Researcher: The target is an MmcQ/YjbR family DNA-binding protein from Paenibacillaceae.

Target sequence: MKAADSPAQTWIAYCLNKKGAALVYPFGADIPVVSVGGKMFASFKDSFMNVKCDPHKAAELREQYAEVTPGYYMNKRHWNSIDLTGRLTKEEVAAWIDHSYELIFQSLKKDVREAIRSL

Starting minibinder: MTPAQRRRARQLLTDLAYQLMALEDLAEDNPEDRRFVARLVRQWRALRRAFLRGASFGAFRRSYRRLARIVRGARPALEAGSSREFRREVRRR

Predicted starting complex, target first:
């Protein structure tokens, strides 16, 4: 039921199950950020989530889903903003988080990646 | 600050935070760009601290506008792959 969790809290928990994921607040409690290896792969504000996405896929998703818009102030080529209160399936949202995590993970230096894999 | 001014200041801080997140992403692995963006984030944190301590809206807005101008100018420079020229211009001011 309502009061227990916002959609953002559910998905923050999902993000935190990923290896090396850390919840941080570089911009205060209102904007939780989930990072891996010190780089953000998701940020949350109210019912919206920003995640990184391959530029071609990002453009396609924006055309396909009303819930998907250019990342709020982010690099529009690579970031989407996702309205978590819409009619998206849990599988769709999870896949987009997984995609963002993988993009950011692969951008890390090799020794950092190896350290995270050992967790 | 009045309640309306506090609400506006909070929104301005939030918008600028997202712009700084974008700059962090654009800086990628360039250490000079990363250090520059880190300095801007520290200025943002100082602005937030002043807001929380009850700065007047006028003082807040002056500091906000100064930082926001730098952040807006930094974005196209990092998108072009070089913030060097922009950093030099900022130091002159």
């Amino acid at each position: 039921m309502k009061a227990a969790d916002s959609p953002a809290q559910t998905w923050i928990a999902y993000c935190l199950n990923k290896k090396g994921a850390a919840l941080v607040y570089p911009f205060g409690a209102d904007i939780p950020v989930v990072s891996v290896g010190g780089k953000m792969f998701a940020s949350f504000k109210d019912s919206f989530m920003n995640v990184k996405c391959d530029p071609h896929k990002a453009a396609e998703l924006r055309e396909q889903y009303a819930e998907v818009t250019p990342g709020y102030y982010m690099n529009k080529r690579h970031w989407n903003s996702i309205d978590l209160t819409g009619r998206l399936t849990k599988e769709e949202v999870a896949a987009w988080i997984d995609h963002s995590y993988e993009l950011i993970f692969q951008s890390l230096k090799k020794d950092v990646r190896e350290a995270i894999r050992s967790l | 600050m009045t309640p309306a001014q506090r609400r506006r200041a909070r929104q301005l801080l939030t918008d600028l935070a997202y712009q700084l997140m974008a700059l962090e992403d654009l800086a990628e692995d360039n250490p000079e760009d990363r250090r520059f963006v880190a300095r801007l984030v520290r200025q943002w944190r100082a602005l937030r601290r002043a807001f929380l301590r009850g700065a007047s809206f006028g003082a807040f807005r002056r500091s906000y506008r100064r930082l926001a101008r730098i952040v807006r100018g930094a974005r196209p420079a990092l998108e072009a792959g070089s913030s060097r020229e922009f950093r030099r211009e900022v130091r002159r001011r």

Modeller: However plausible they look, all the structures and binding effects here are computed, not measured.

Researcher: What does Y18F do in the binder's first helix?

Modeller: Computed binding goes up, and this design becomes the running best. The tyrosine lies against the target's Y72 and Y73. Phenylalanine keeps that packing and also reaches target I31 and K45, although binder M21 loses touch with I31. The hydroxyl has no hydrogen bond to the target to give up, so a plain aromatic ring probably suits this largely nonpolar spot better.

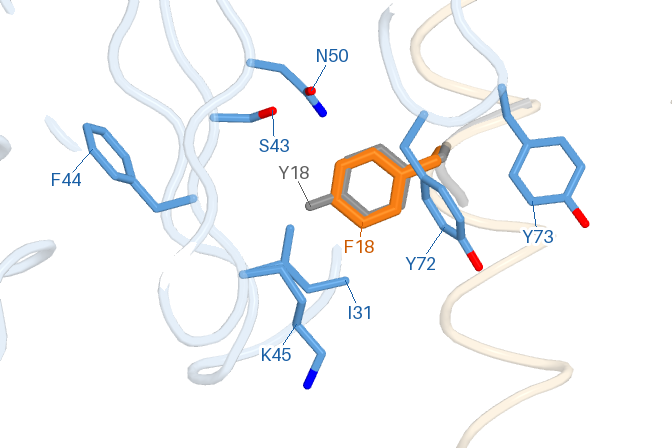
Binder mutation Y18F near target I31, K45, Y72 and Y73, with the old side chain gray, the new one orange and target residues blue. In every panel, a dashed line is a polar contact in that particular model; a bond that most other predictions lack is treated as absent in the text.

Researcher: And M21H, a turn further along?

Modeller: It is predicted to bind far worse. Methionine nestles among the target's F27, M40 and M74, whereas with histidine the complex cannot be modelled reliably. A rigid, polar ring is presumably a poor match for those greasy side chains.

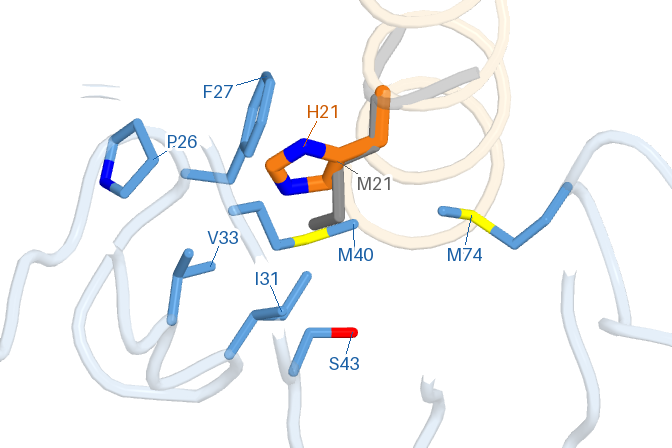
M21H with target F27, I31, M40 and M74.

Researcher: What about F18M together with L20F?

Modeller: That design scores far below the running best. M18 still touches target I31 and Y73 but gives up K45 and Y72, while F20 meets target F27 just as leucine does. Binder Q11 and D15 lose their hydrogen bonds to Y72, and binder R45 loses its bond to the target's P26 backbone. Removing the ring at 18 may loosen the whole patch, but L20F could share the blame.

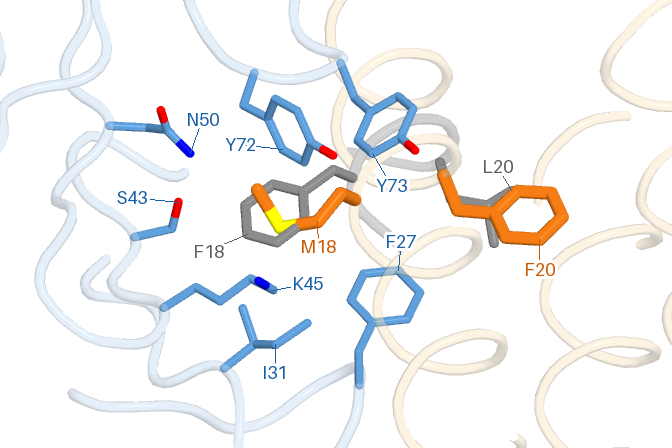
F18M and L20F with target F27, I31, K45, Y72 and Y73.

Researcher: How does E28A with R93Q fare?

Modeller: The pair is predicted to be advantageous, and both mutations join Y18F in the running best. Glutamate 28 only grazes the target's K39, whereas alanine sits against it. Position 93, at the binder's tail, has no lasting target contact either way. A small, helix-friendly residue fitting beside the lysine is a plausible explanation, though the two effects cannot be separated.

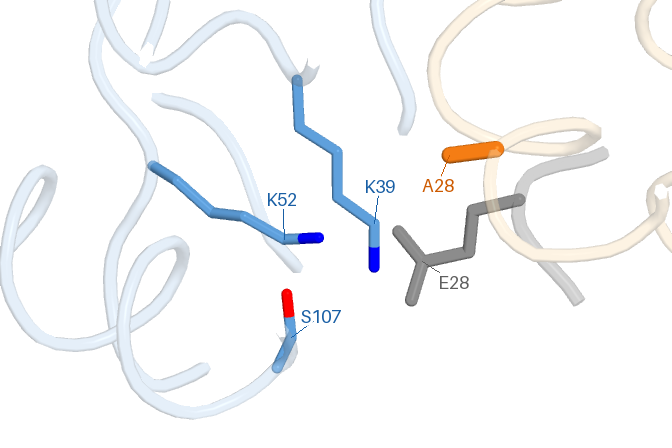
E28A with target K39, K52 and S107.

Researcher: Suppose two aspartates change, with D15L and D25N.

Modeller: Computed binding goes down. L15 stays against target Y73, but neither it nor binder Q11 hydrogen-bonds to Y72. D25 has a salt bridge to target K52 and both packs against and hydrogen-bonds to W79; neutral asparagine trades all that for contact with target M40, including a backbone hydrogen bond. Binder M21 also shifts off target S43 and M74 toward V33. Either mutation could be responsible.

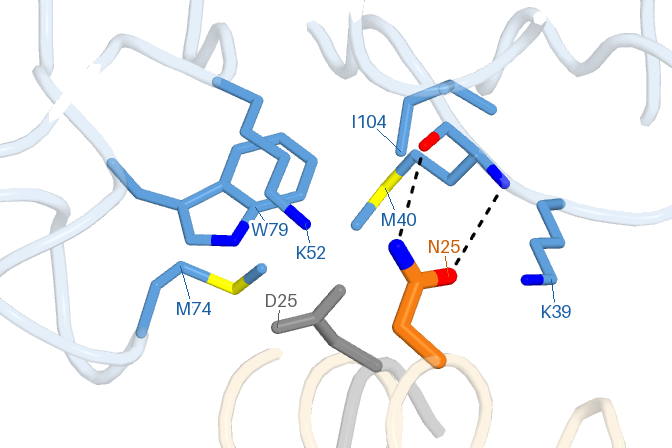
D25N with target M40, K52, M74 and W79.

Researcher: What happens with E24Q and R75E?

Modeller: They are predicted to be tolerated, with no real gain, so the running best stands. Position 24 only brushes target F27 in either form. In the third helix, R75 hydrogen-bonds to the backbone of target Y73 and M74, which glutamate does not, and binder F18 slips off Y73. A new hydrogen bond from binder E79 to target N75 may compensate.

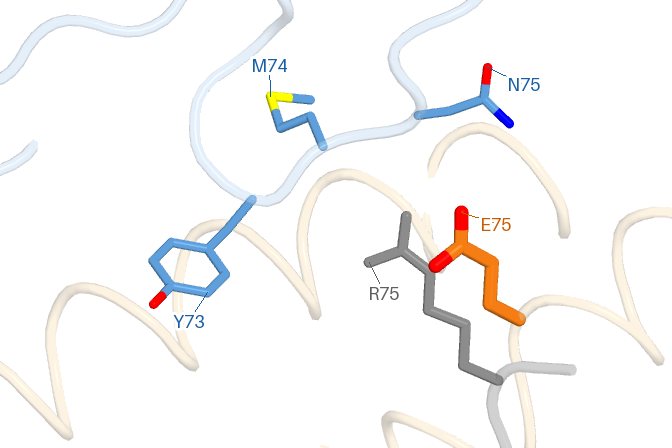
R75E with target Y73, M74 and N75.

Researcher: And M21I combined with E32A?

Modeller: This is expected to be a weaker binder. Isoleucine retains the target's F27, M40 and M74 but misses I31 and S43, which methionine reaches in the running best. Position 32 stays clear of the target. A side chain that branches close to the backbone may fit this hollow less well, although an indirect effect of E32A remains possible.

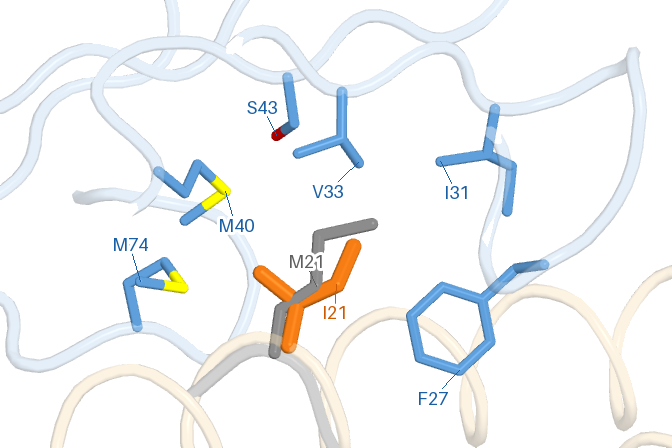
M21I with target F27, I31, M40, S43 and M74.

Researcher: How does M21L alone compare?

Modeller: It scores about level with the running best, and methionine stays. Leucine keeps target F27 and M40 and picks up V33 in place of I31, S43 and M74. So the exact set of partners seems to matter less than having a nonpolar side chain of suitable shape.

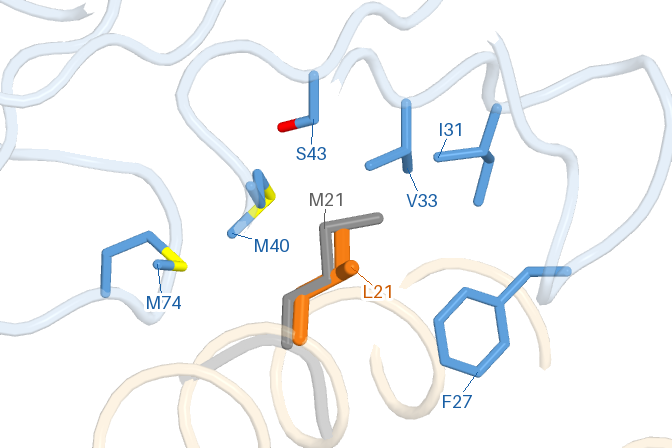
M21L with target F27, V33, M40 and M74.

Researcher: What about Q19M with M21Q?

Modeller: The design is predicted to bind far worse, and it docks differently. Position 19 moves from target Y73 to F27. Q21 leaves the F27 and M74 cluster, lying against target K39 and M40 and hydrogen-bonding to the M40 backbone. As with histidine, polarity at 21 looks unwelcome, though Q19M may contribute to the rearrangement.

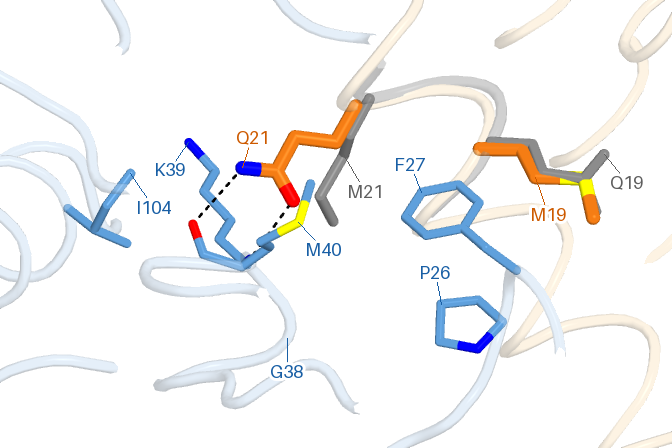
M21Q and Q19M with target F27, K39 and M40, the old binder laid onto the new pose.

Researcher: Does A22R change anything?

Modeller: Yes, it is predicted to be damaging. Alanine rests against target M74. Arginine touches Y73 as well, but binder R75 loses its hydrogen bond to the Y73 backbone. The long, positive newcomer may crowd or repel that other arginine.

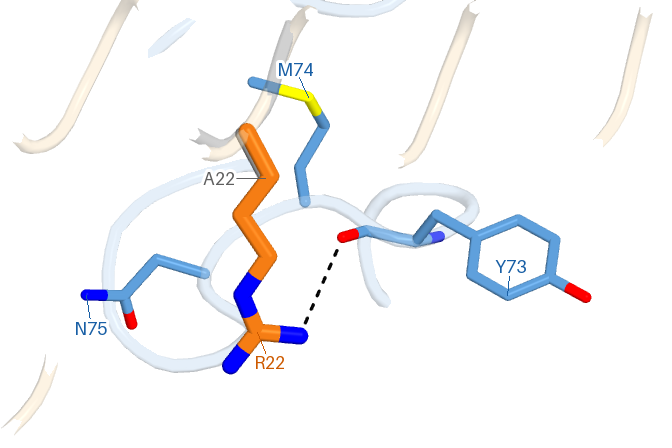
A22R with target Y73, M74 and N75.

Researcher: In the second helix, what do W44Y and R45W do?

Modeller: Together they score above the running best, and both are carried forward. Y44 packs against target F27 as tryptophan does, and adds a hydrogen bond to its backbone. W45 keeps the arginine's hydrogen bond to the target's P26 backbone while spreading its ring over P26, F27 and G28. Binder R48 now bonds to the F27 backbone and forms a salt bridge with target D30. Binder D25 gains contact with target M74 but loses its salt bridge to K52. The fuller grip on the F27 loop probably outweighs that loss, though neither mutation can be credited alone.

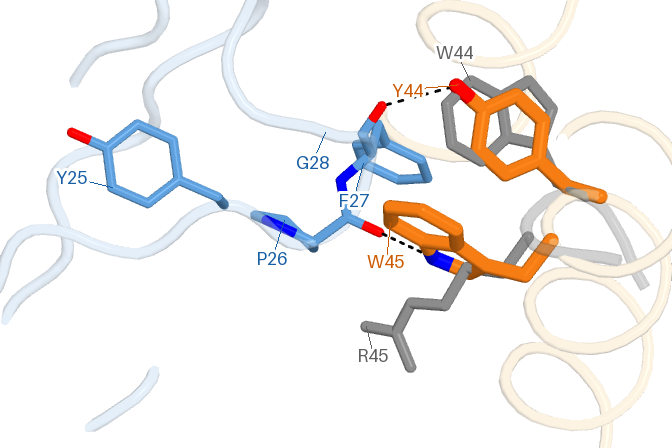
R45W and W44Y with target Y25, P26, F27 and G28.

Researcher: What is the prediction for T14W with F18K?

Modeller: Computed binding drops sharply, and no dependable complex emerges. In the running best, T14 touches target K45, and F18 is surrounded by target I31, K45, F48, Y72 and Y73. Lysine would bring a charge into that mostly nonpolar site, beside another lysine, and tryptophan may be too large for position 14.

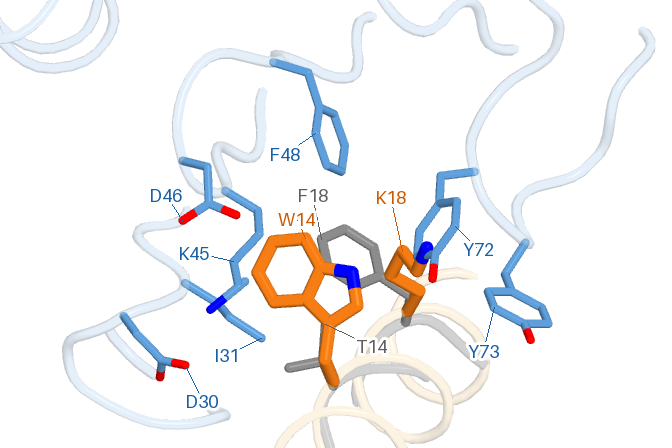
F18K and T14W with target I31, K45, F48, Y72 and Y73, the variant laid onto the earlier design's pose.

Researcher: And Q19Y with V41W?

Modeller: That is expected to be a much weaker binder, with no trustworthy docking arrangement. Q19 ordinarily lies against target Y73, and V41 against target F27. Tryptophan may take up the room F27 needs, but there are no reliable new contacts to tell the two mutations apart.

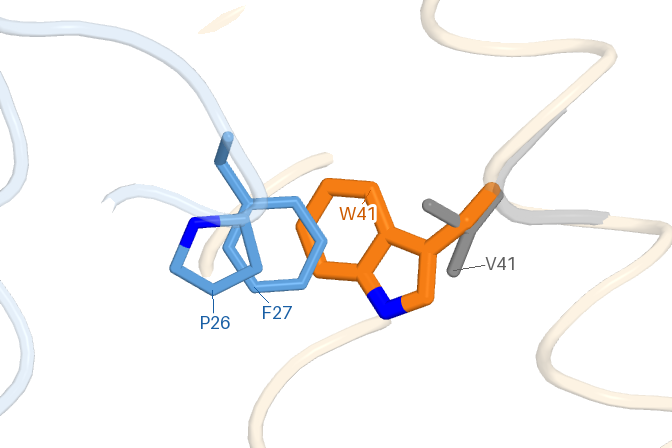
V41W with target P26 and F27, the variant laid onto the earlier design's pose.

Researcher: How about A28G and R48Q?

Modeller: The pair is predicted to be very damaging. Glycine loses alanine's contact with target K39 and tends to destabilize helices. Q48 preserves the hydrogen bond to the target's F27 backbone but has no charge to pair with D30. Binder E24 and W45 also come away from target F27 and P26, respectively. Binder D25 swaps M74 for its old K52 salt bridge, which apparently cannot make up for the losses.

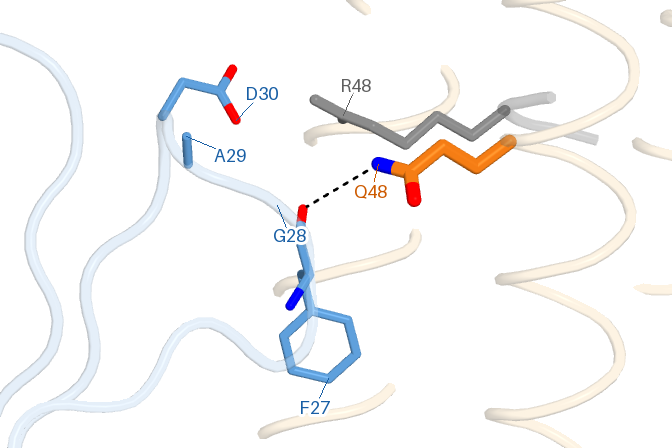
R48Q with target F27, G28, A29 and D30.

Researcher: What does A17L do?

Modeller: It scores far below the running best, and the binder finds no convincing position on the target. Alanine 17 sits directly against target F27. Leucine is also nonpolar, so size is the likely problem: the methyl group seems to leave just enough space for the ring.

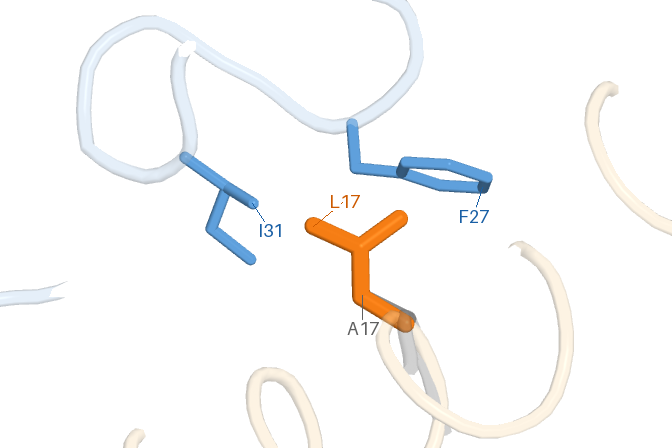
A17L with target F27 and I31, the variant laid onto the earlier design's pose.

Researcher: And D15F?

Modeller: It is predicted to bind worse. Phenylalanine keeps aspartate's contact with target Y73, but the hydrogen bonds from binder positions 11 and 15 to Y72 disappear. Binder T14 also loses target K45, and F18 loses target F48, although D25 regains K52. The bulky ring may nudge this end of the helix out of place.

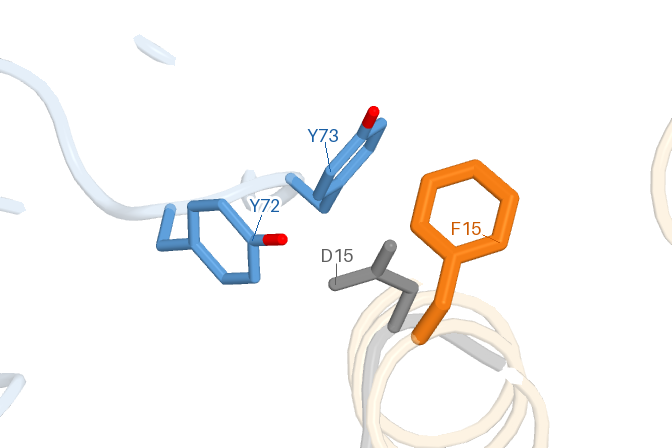
D15F with target Y72 and Y73.

Researcher: What about D15M at the same position?

Modeller: Computed binding is about unchanged, so aspartate is retained. Methionine also lies against Y73 and forfeits the same hydrogen bonds to Y72, but the neighbouring packing survives. Those bonds therefore look dispensable, and phenylalanine's cost more likely comes from its shape.

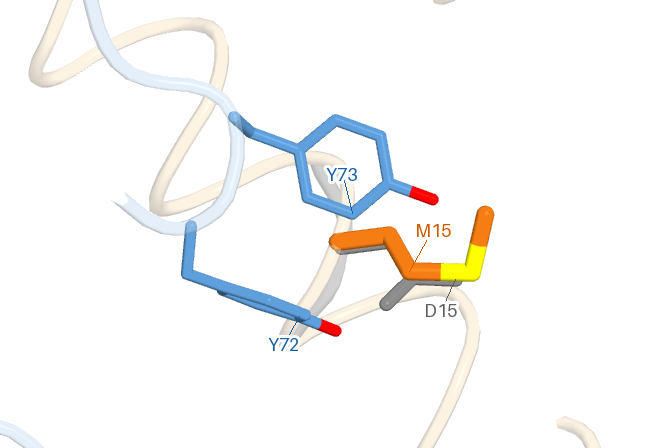
D15M with target Y72 and Y73.

Researcher: Does reversing a charge with E24K matter?

Modeller: It is predicted to be tolerated, without displacing the running best. Glutamate and lysine both lie against target F27, probably through the carbon portions of their side chains, which would leave the charge with little to do.

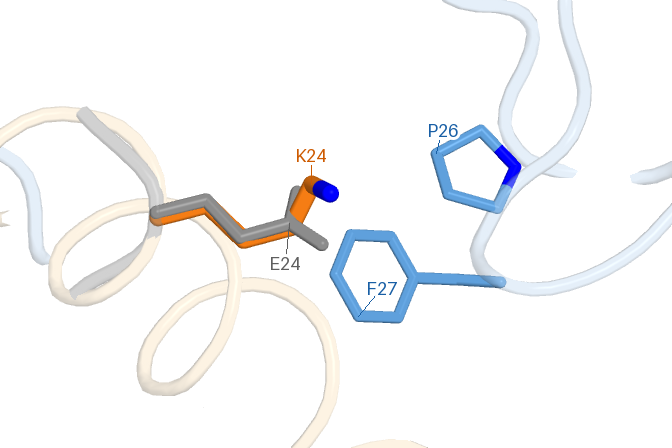
E24K with target P26 and F27.

Researcher: And A22L together with D29W?

Modeller: That design is expected to be a far weaker binder. L22 touches target N75 in addition to M74. W29, in a binder loop, abandons the salt bridge to target K39 and lies against S107, L108 and K109. Binder F18 shifts from target F48 and Y73 toward M74, and D25 exchanges M74 for K52. Both the lost charge pair and crowding at 22 are plausible causes.

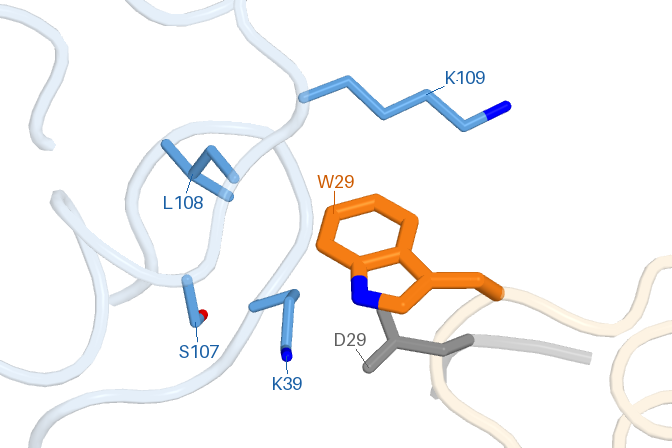
D29W with target K39, S107, L108 and K109.

Researcher: Which design is best overall?

Modeller: The one carrying Y18F, E28A, W44Y, R45W and R93Q. It scores far above the start, and its interface is predicted with confidence.

Final sequence: MTPAQRRRARQLLTDLAFQLMALEDLAADNPEDRRFVARLVRQYWALRRAFLRGASFGAFRRSYRRLARIVRGARPALEAGSSREFRREVRRQ

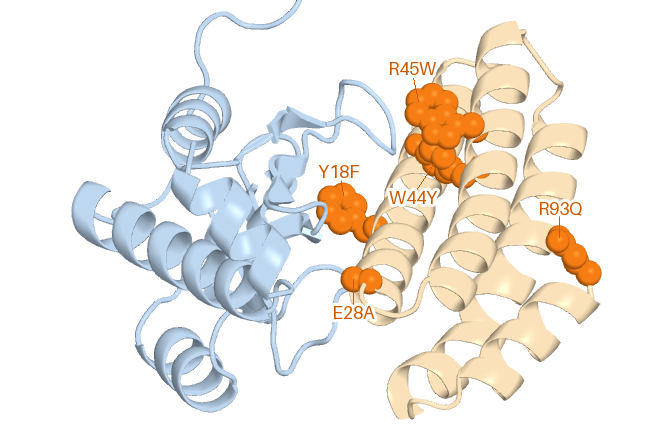
The final complex, with the target pale blue, the binder pale orange and the side chains that differ from the start as orange spheres.

Researcher: So what does this target want from a binder?

Modeller: The predictions favor a close, nonpolar fit around the target's F27 and the patch at Y72, Y73 and M74. That means phenylalanine at binder position 18, methionine or leucine at 21, and small alanines at 17 and 22. In the second helix, they favor keeping V41 and pairing Y44 with W45, which pack against the F27 loop and hydrogen-bond to its backbone, with R48 facing target D30.

Around the edge, the best design has binder D25 against target W79, and A28 and D29 at target K39, though the evidence for each comes from paired mutations. Position 24 accepts either charge, and 15 takes methionine about as well as aspartate.

The predictions argue against polar residues at 21, enlarging 17 or 22, and phenylalanine at 15. With less certainty about which mutation is responsible, they also discourage removing the ring at 18, putting tryptophan at 14 or 41, placing glycine at 28, and dropping the charges at 25, 29 or 48.